# Mutations in a minibinder against an Enterococcus YdhG-like protein

## The starting design

The starting design was a 93-residue minibinder directed at a YdhG-like domain-containing protein from Enterococcus.

Target sequence: MDSLYHELTQIIEEELQEKGQVYTIGKFTGLGWLFPAEVAGVPKVSLKQYEKTVNLYFFPKENGEPLFPKYESVFKKSNMGKSCLRLKNLNAEKIAAIRALLKKV

Starting binder sequence: MLNLEIKEAFERGAKVSVTYKNDDGEEVVDVVWAFEKNGYTIIPHIDFLKEDAEDDVSKVGPAAAEPFKSEDEAYEFAEELVKDEDYKIIYNN

Predicted complex (target, then binder):
């Protein structure tokens, strides 16, 4: 679990070319990236460790279309929210998909 | 067009919470709300497994937000997050 969180952090920092910043708003503390000025201190990308998953929150789009539906064969539909990947492990296919998705945030 | 009850809840700054079962039978909680900032309508949101949920959902913070220049587009996005689910409205009194 710690290694999954650390590995995801490294991947995100590599793709976004910035270090994550810990932030707390209400009862949510997470590691965030891409804090646009128009969005009152909420990041476009965040990562949070839960008991059984590490949750990656983002909403990647291409040409206005959400991209998550195109990756259901990679991440298993039950682990995909509309703006969240709930991850229990990584493999090369998942890592490649996450890197591709991060380029479209 | 957004459900009028949900739209009025968002205009009052309330949170809309939905709970559903995923294909593995796990309960998922989505929480969505709205506010105005800098000429944008902003839709903060979060999802998590119910076992990870905060006891007081009214206090939960956002994991991400989507900004929109059009209020109508913002509420259409928010509706997509909650439609076809059992929802409840959580007012901050």
């Amino acid at each position: 679990m710690d290694s999954l969180y650390h590995e995801l952090t490294q991947i995100i920092e590599e793709e976004l070319q910035e270090k994550g910043q810990v932030y707390t708003i209400g009862k949510f503390t997470g590691l965030g990236w891409l804090f646009p000025a128009e969005v009152a201190g909420v990041p476009k990308v965040s990562l949070k460790q839960y008991e059984k998953t590490v949750n990656l929150y983002f909403f990647p789009k291409e040409n206005g279309e959400p991209l998550f539906p195109k990756y259901e064969s990679v991440f298993k539909k039950s682990n995909m929210g509309k703006s969240c990947l709930r991850l229990k492990n990584l493999n090369a296919e998942k890592i490649a998909a996450i890197r591709a998705l991060l380029k479209k945030v | 067009m957004l459900n009028l009850e949900i739209k009025e809840a968002f205009e009052r700054g309330a949170k809309v919470s939905v709970t559903y079962k995923n294909d593995d039978g796990e309960e998922v909680v989505d929480v969505v709300w709205a506010f105005e900032k800098n000429g944008y309508t902003i839709i903060p949101h979060i999802d998590f497994l119910k076992e990870d949920a905060e006891d007081d959902v009214s206090k939960v913070g956002p994991a991400a937000a989507e900004p929109f220049k059009s209020e109508d587009e913002a509420y259409e996005f928010a509706e997509e997050l909650v439609k076809d689910e059992d929802y409840k409205i959580i007012y901050n009194n």

All structures and binding effects described here are computational predictions, not measurements.

The binder met the target mainly through its third and fourth strands. Binder I46 and A63 lay against target F28 and Y57, while binder D47 formed a salt bridge with target R86. Binder I42, A65 and P67 covered the target loop spanning E38 to V42, and the binder's second helix reached target F59 and K82. Each trial mutated the parent, meaning the best design up to that point.

## Trial 1: H45K/A63I

Binder H45, in strand 3, hydrogen-bonded to target S83. Binder A63, in strand 4, touched target F28 and Y57, and its backbone bonded to target Y23 and S46. For predicted binding, H45K/A63I was harmful, and the parent was kept. K45 touched target F59 and S83 without the hydrogen bond, and I63 lost the backbone bond to target S46. Either loss could have been responsible.

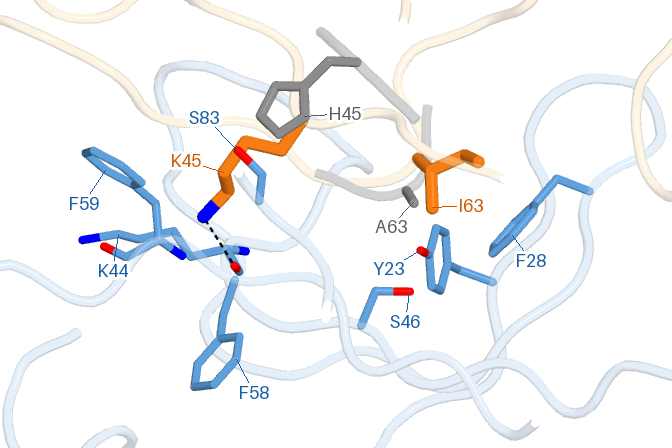
A63I and H45K near target Y23, F28, S46, F59 and S83, with old side chains gray, new ones orange and target residues blue. In every panel, a dashed line is a polar contact in that particular model; the description keeps to bonds found in a majority of the models.

## Trial 2: I46E

Binder I46, in strand 3, rested against target F28 and Y57. The I46E change sharply decreased predicted affinity and was discarded. E46 still touched target F28 and hydrogen-bonded to target Y50, but left Y57. Burying a carboxylate among aromatic rings probably cost more than one hydrogen bond could repay.

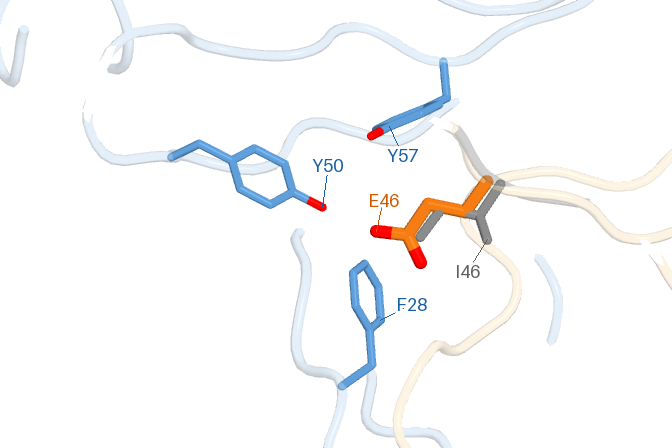
I46E beside target F28, Y50 and Y57.

## Trial 3: P67V/F77M

Binder P67, in strand 4, touched target E38 and V39, and binder F77, in helix 2, touched target F59. The P67V/F77M variant was predicted to bind more strongly and became the parent. V67 now met target P36, while M77 kept the contact with target F59, which binder E66 and L81 also reached. Valine suits a strand better than proline and may have settled this region, although the mutations were not tested separately.

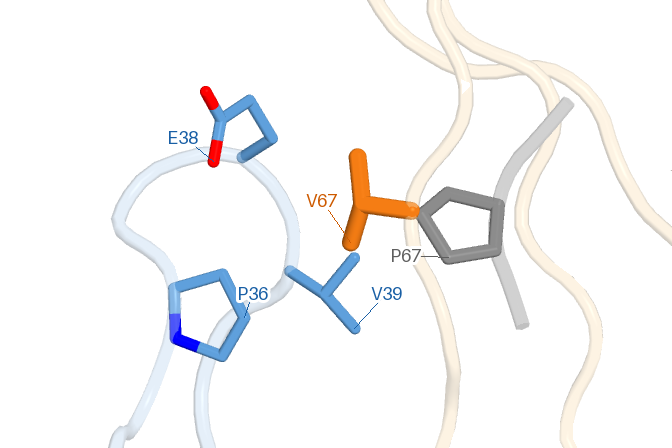
P67V beside target P36, E38 and V39.

## Trial 4: P44M

Binder P44, in strand 3, had no consistent contact with the target. Following P44M, the modelled complex showed improved binding, and the mutation was carried forward. M44 only grazed target V42, which explains little. Replacing proline restores a backbone NH and may have regularized the strand carrying binder H45, I46 and D47.

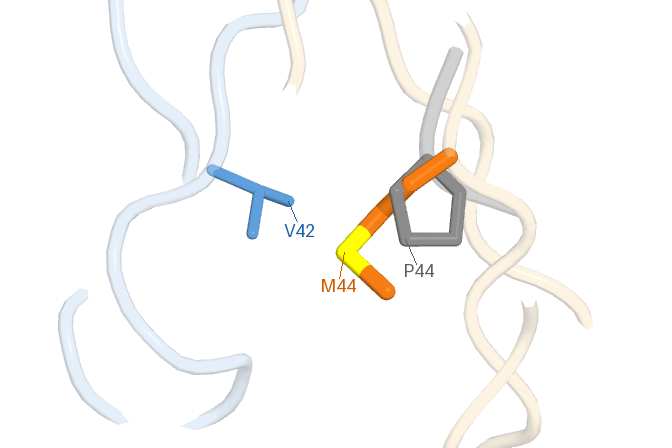
P44M near target V42.

## Trial 5: H45Y/L49F

In binder strand 3, H45 touched target F59, K82 and S83, hydrogen-bonding to the last, and L49 lay against target R86. For predicted binding, H45Y/L49F was inconsequential, so the parent stood. Y45 kept the same neighbors but bonded to the backbone of target K82, and F49 stayed on target R86. Binder D47 lost its bonds to the target backbone. The larger rings seemed to exchange contacts without net benefit.

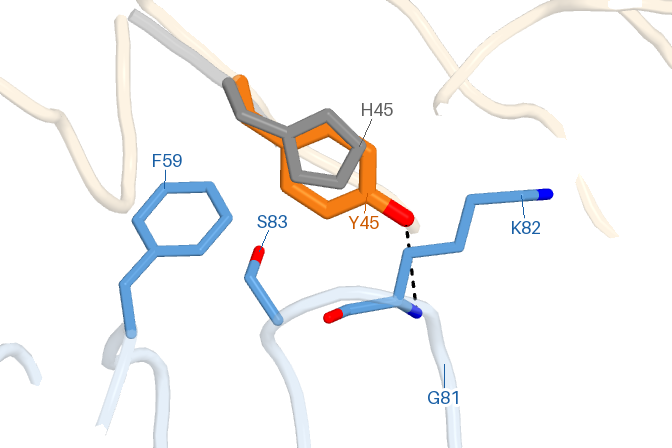
H45Y beside target F59, G81, K82 and S83.

## Trial 6: D30T

Binder D30, in strand 2, lay just within reach of target K82. The D30T change did not appreciably alter predicted affinity and was not retained. T30 and binder Y20 settled against target K82, and binder E85 formed a salt bridge with it. Binder H45 meanwhile lost target F59 and K82, which may have offset these gains.

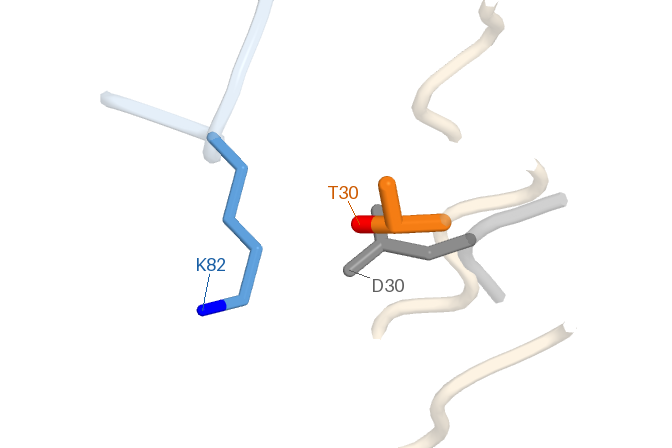
D30T beside target K82.

## Trial 7: F48Y/E66N

Binder F48, in strand 3, brushed target Y50 and Y57, and binder E66, in strand 4, formed a salt bridge with target K61. The F48Y/E66N variant was expected to bind about as strongly as the parent, which was kept. Y48 remained peripheral, and N66 traded the salt bridge for contact with target F59. The ion pair may have been worth little, as is common near solvent.

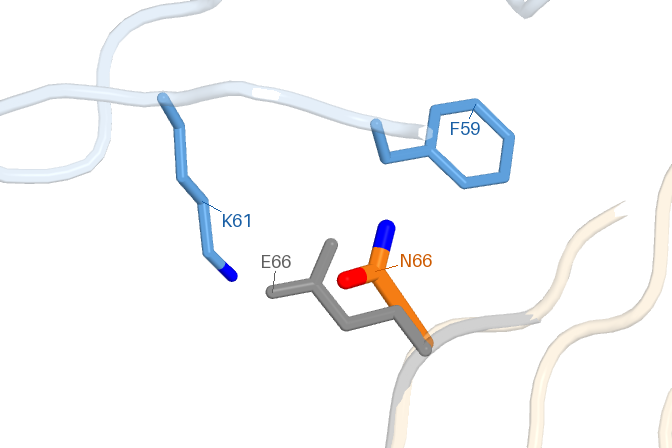
E66N beside target F59 and K61.

## Trial 8: E66Q

This trial changed only binder E66, the partner of target K61. Following E66Q, the modelled complex showed essentially unchanged binding, and the parent remained. Q66 hydrogen-bonded to target K61 and touched target F59, which binder M77 no longer reached. A neutral polar side chain evidently served about as well as a charged one.

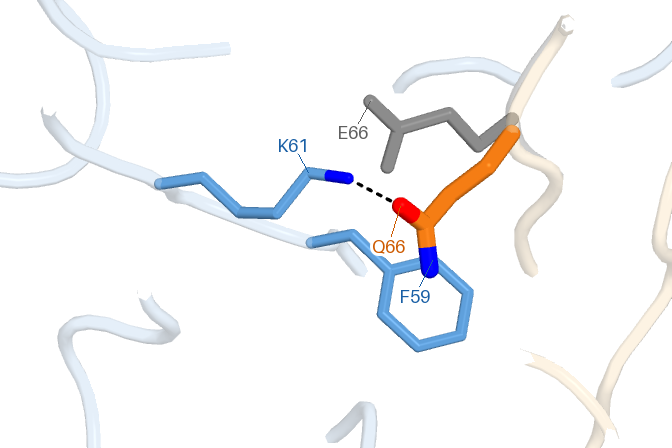
E66Q beside target F59 and K61.

## Trial 9: D47E/D52Y

Binder D47 paired with target R86, bonded to the backbone of target K82 and S83, and used its own backbone to bond to target Y57. Binder D52, in a loop, touched target Y50. For predicted binding, D47E/D52Y made little difference and was set aside. E47 preserved these bonds and added contact with target C84, and Y52 stayed on target Y50. Binder I46 slipped from its aromatic partners, perhaps cancelling any benefit of the longer acid.

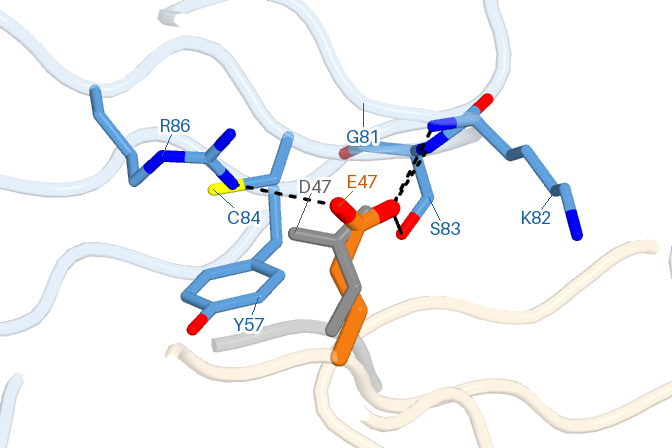
D47E among target Y57, K82, S83, C84 and R86.

## Trial 10: A64V/E66L

In binder strand 4, A64 sat against target Y57, F58 and F59, and E66 paired with target K61. The A64V/E66L change decreased predicted affinity and was dropped. L66 touched target F59 instead of K61, while V64 lost F59, as did binder H45. Since other replacements of E66 had been tolerated, crowding by the branched valine was a plausible cause, though leucine could not be excluded.

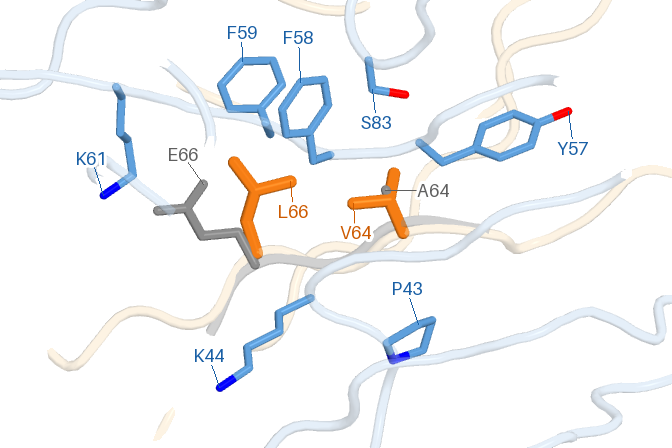
A64V and E66L near target Y57, F58, F59 and K61.

## Trial 11: A63M/F68W

Binder A63 touched target F28 and Y57 and made a backbone bond to target S46. Binder F68, in the same strand, skimmed target K61. The A63M/F68W variant was predicted to bind about as well as the parent and did not replace it. M63 kept the backbone bond and target Y57 but exchanged F28 for Y23, while W68 stayed marginal. A flexible, nonpolar side chain apparently found room at position 63.

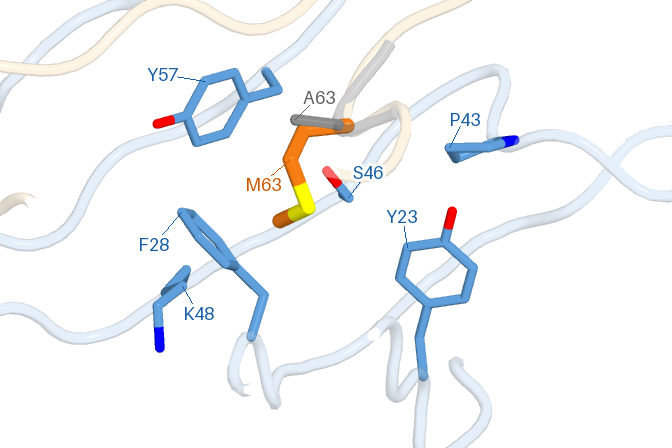
A63M among target Y23, F28, S46 and Y57.

## Trial 12: L49M/A63Q

Binder L49 lay along target R86, and binder A63 faced target F28 and Y57. Following L49M/A63Q, the modelled complex showed impaired binding, so the parent was retained. M49 kept its partner. Q63 hydrogen-bonded to target Y57 but left F28, and binder I46 lost both rings. Similar losses had been tolerated in other trials, so the cause may instead have been a polar amide in an aromatic patch, although L49M was not tested alone.

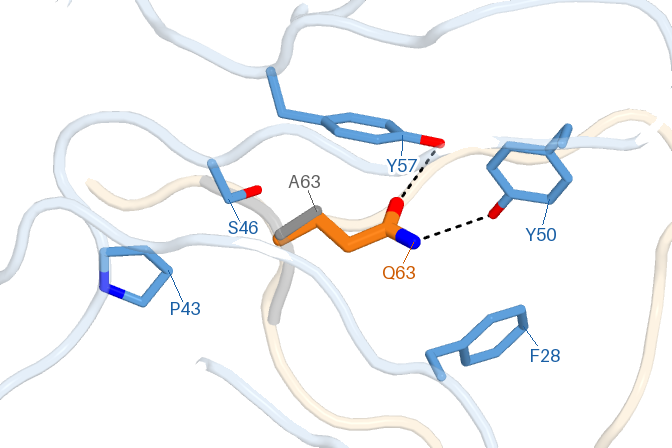
A63Q near target F28, S46, Y50 and Y57.

## Trial 13: M77D

Binder M77, in helix 2, touched target F59 and K61. For predicted binding, M77D was roughly neutral, and it was not adopted. D77 gave up target F59 but formed a salt bridge with K61, while binder E66 moved against F59. With both a ring and a lysine nearby, this site seemed to accept either nonpolar or acidic chemistry.

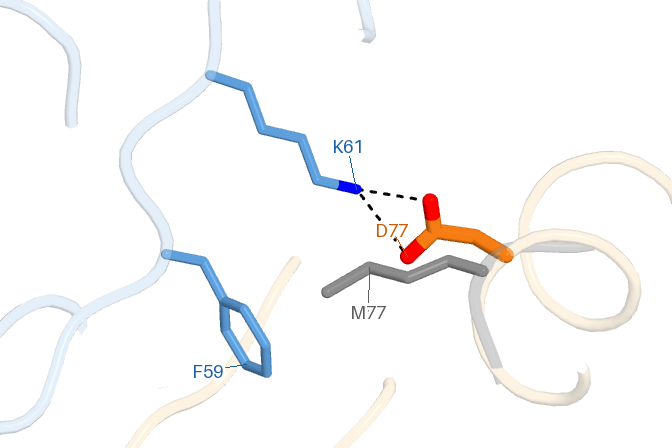
M77D beside target F59 and K61.

## Trial 14: K37M/M77F

Binder K37, in strand 2, lay over target E38, V39 and A40 and hydrogen-bonded to the backbone of target A37. Binder M77 touched target F59 and K61. The K37M/M77F change increased predicted affinity and gave a new parent. M37 kept the loop contacts without the hydrogen bond, the restored F77 met target F59, and binder A65 gained target P43. Methionine may have suited this largely nonpolar loop better than lysine, but the phenylalanine could also have contributed.

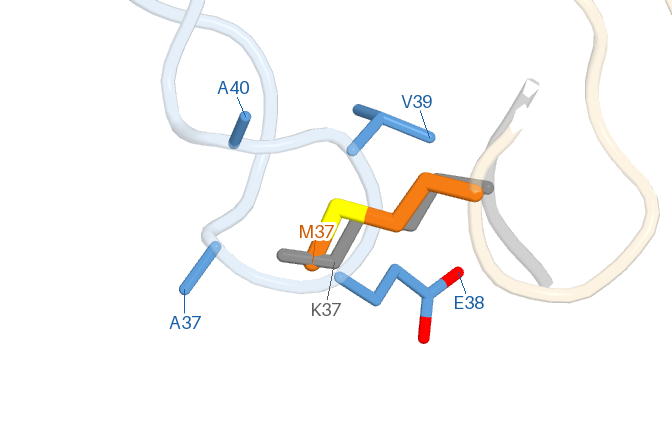
K37M beside target A37, E38, V39 and A40.

## Trial 15: D30A/F35Y

In binder strand 2, D30 and F35 made only glancing contact with target K82 and A40, respectively. The D30A/F35Y variant was expected to bind about as strongly as the parent, which stayed in place. A30 had no lasting contact, and Y35 still only brushed target A40. Both positions were probably too peripheral to matter much.

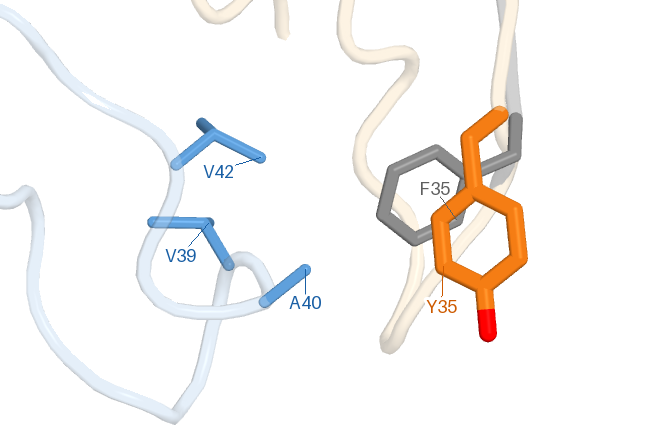
F35Y near target V39, A40 and V42.

## Trial 16: V60Q/A65M

Binder V60, in a loop, grazed target K27. Binder A65, in strand 4, fitted against target V42 and P43 and shared a backbone hydrogen bond with P43. Following V60Q/A65M, the modelled complex showed greatly impaired binding, and the variant was rejected. Q60 lightly touched target F28 and Y50. M65 kept its neighbors but lost the backbone bond, and binder M37, I42 and P62 each lost contact with part of the same target loop. Methionine probably wedged the backbones apart, though V60Q may have shared responsibility.

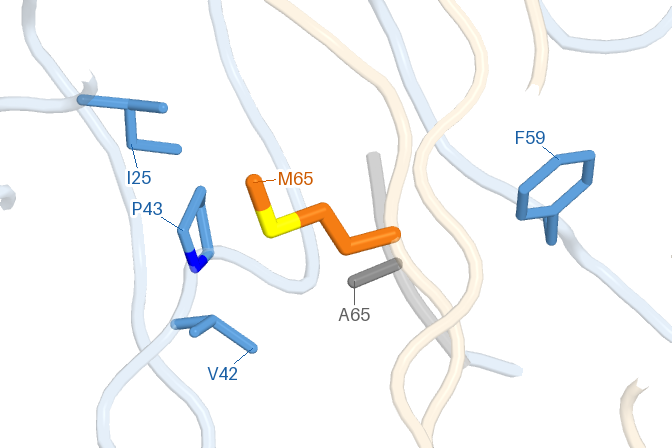
A65M among target I25, V42, P43 and F59.

## Trial 17: F35A/K59N

Binder F35 lay at the fringe of target A40, and binder K59, in a loop, shared a backbone hydrogen bond with target K27. For predicted binding, F35A/K59N was inconsequential, and the parent was kept. A35 lost touch with the target, while N59 preserved the bond and rested against target K27. A bond between main chains can survive a change of side chain, which may explain the tolerance.

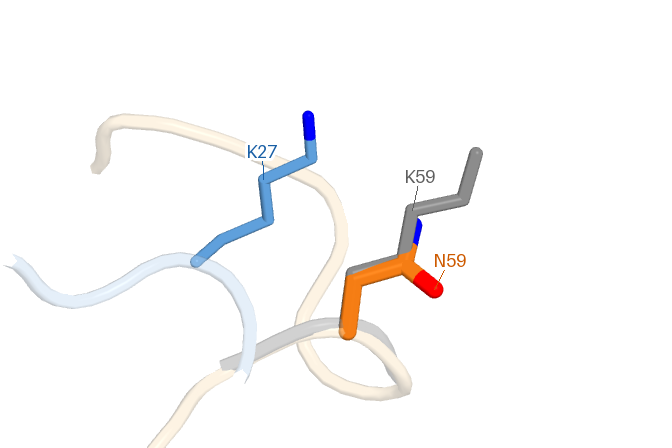
K59N beside target K27.

## Trial 18: Y40D/V67A

Binder Y40, in strand 3, touched target V39, and binder V67 touched target F35 and V39. The Y40D/V67A change lowered predicted affinity and was not kept. Both new residues only skimmed target V39, and binder I42 and A65 lost side-chain contact with target V42 and P43, respectively. The shorter side chains probably left this nonpolar surface uncovered, and D40 may also have been repelled by target E38.

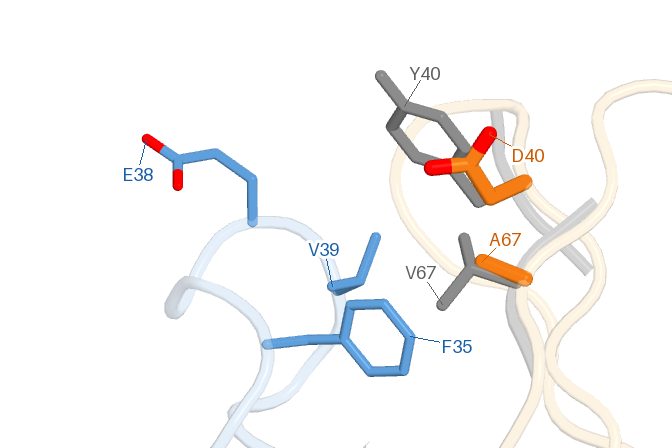
V67A and Y40D near target F35, E38 and V39.

## The final design

The best design came from trial 14 and carried K37M/P44M/P67V, with position 77 returned to phenylalanine. It was predicted to bind far better than the starting design, and its interface was modelled with confidence.

Final binder sequence: MLNLEIKEAFERGAKVSVTYKNDDGEEVVDVVWAFEMNGYTIIMHIDFLKEDAEDDVSKVGPAAAEVFKSEDEAYEFAEELVKDEDYKIIYNN

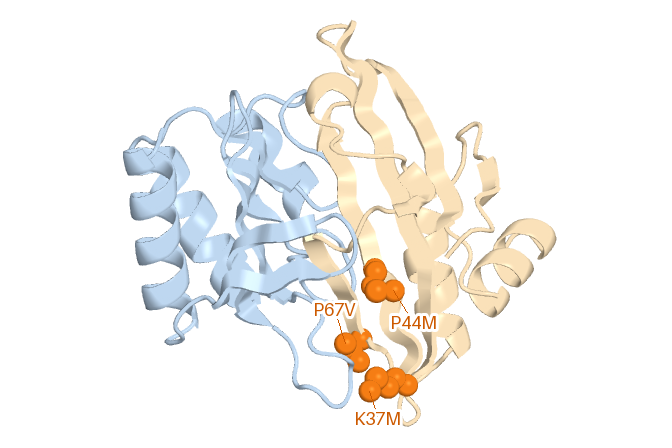
The final complex, with the target pale blue, the binder pale orange and side chains that differ from the start shown as orange spheres.

## What the target wants from a binder

The predictions favored a nonpolar center against target F28 and Y57. Binder I46 filled this role, and an acid there was very costly. Binder position 63 accommodated alanine or methionine, whereas variants carrying isoleucine or glutamine fared worse. Alanine appeared safest at binder positions 64 and 65, where the chains approach closely and A65 bonds to the backbone of target P43, although the larger residues were tested only in pairs.

The predictions also favored nonpolar cover for the target stretch from F35 to P43, supplied by binder M37, Y40, I42, M44 and V67. Every improvement included a mutation in this group, but only P44M was isolated. Beside target R86, aspartate or glutamate at binder position 47 maintained the salt bridge, and histidine or tyrosine at position 45 hydrogen-bonded to target S83 or K82.

Binder positions 30, 35, 59, 66 and 77 tolerated varied side chains, and new polar contacts there brought no evident predicted gain. The changes to avoid appeared to be charge in the aromatic center, bulk where the backbones meet, proline at binder position 44, and shortened side chains over target V39.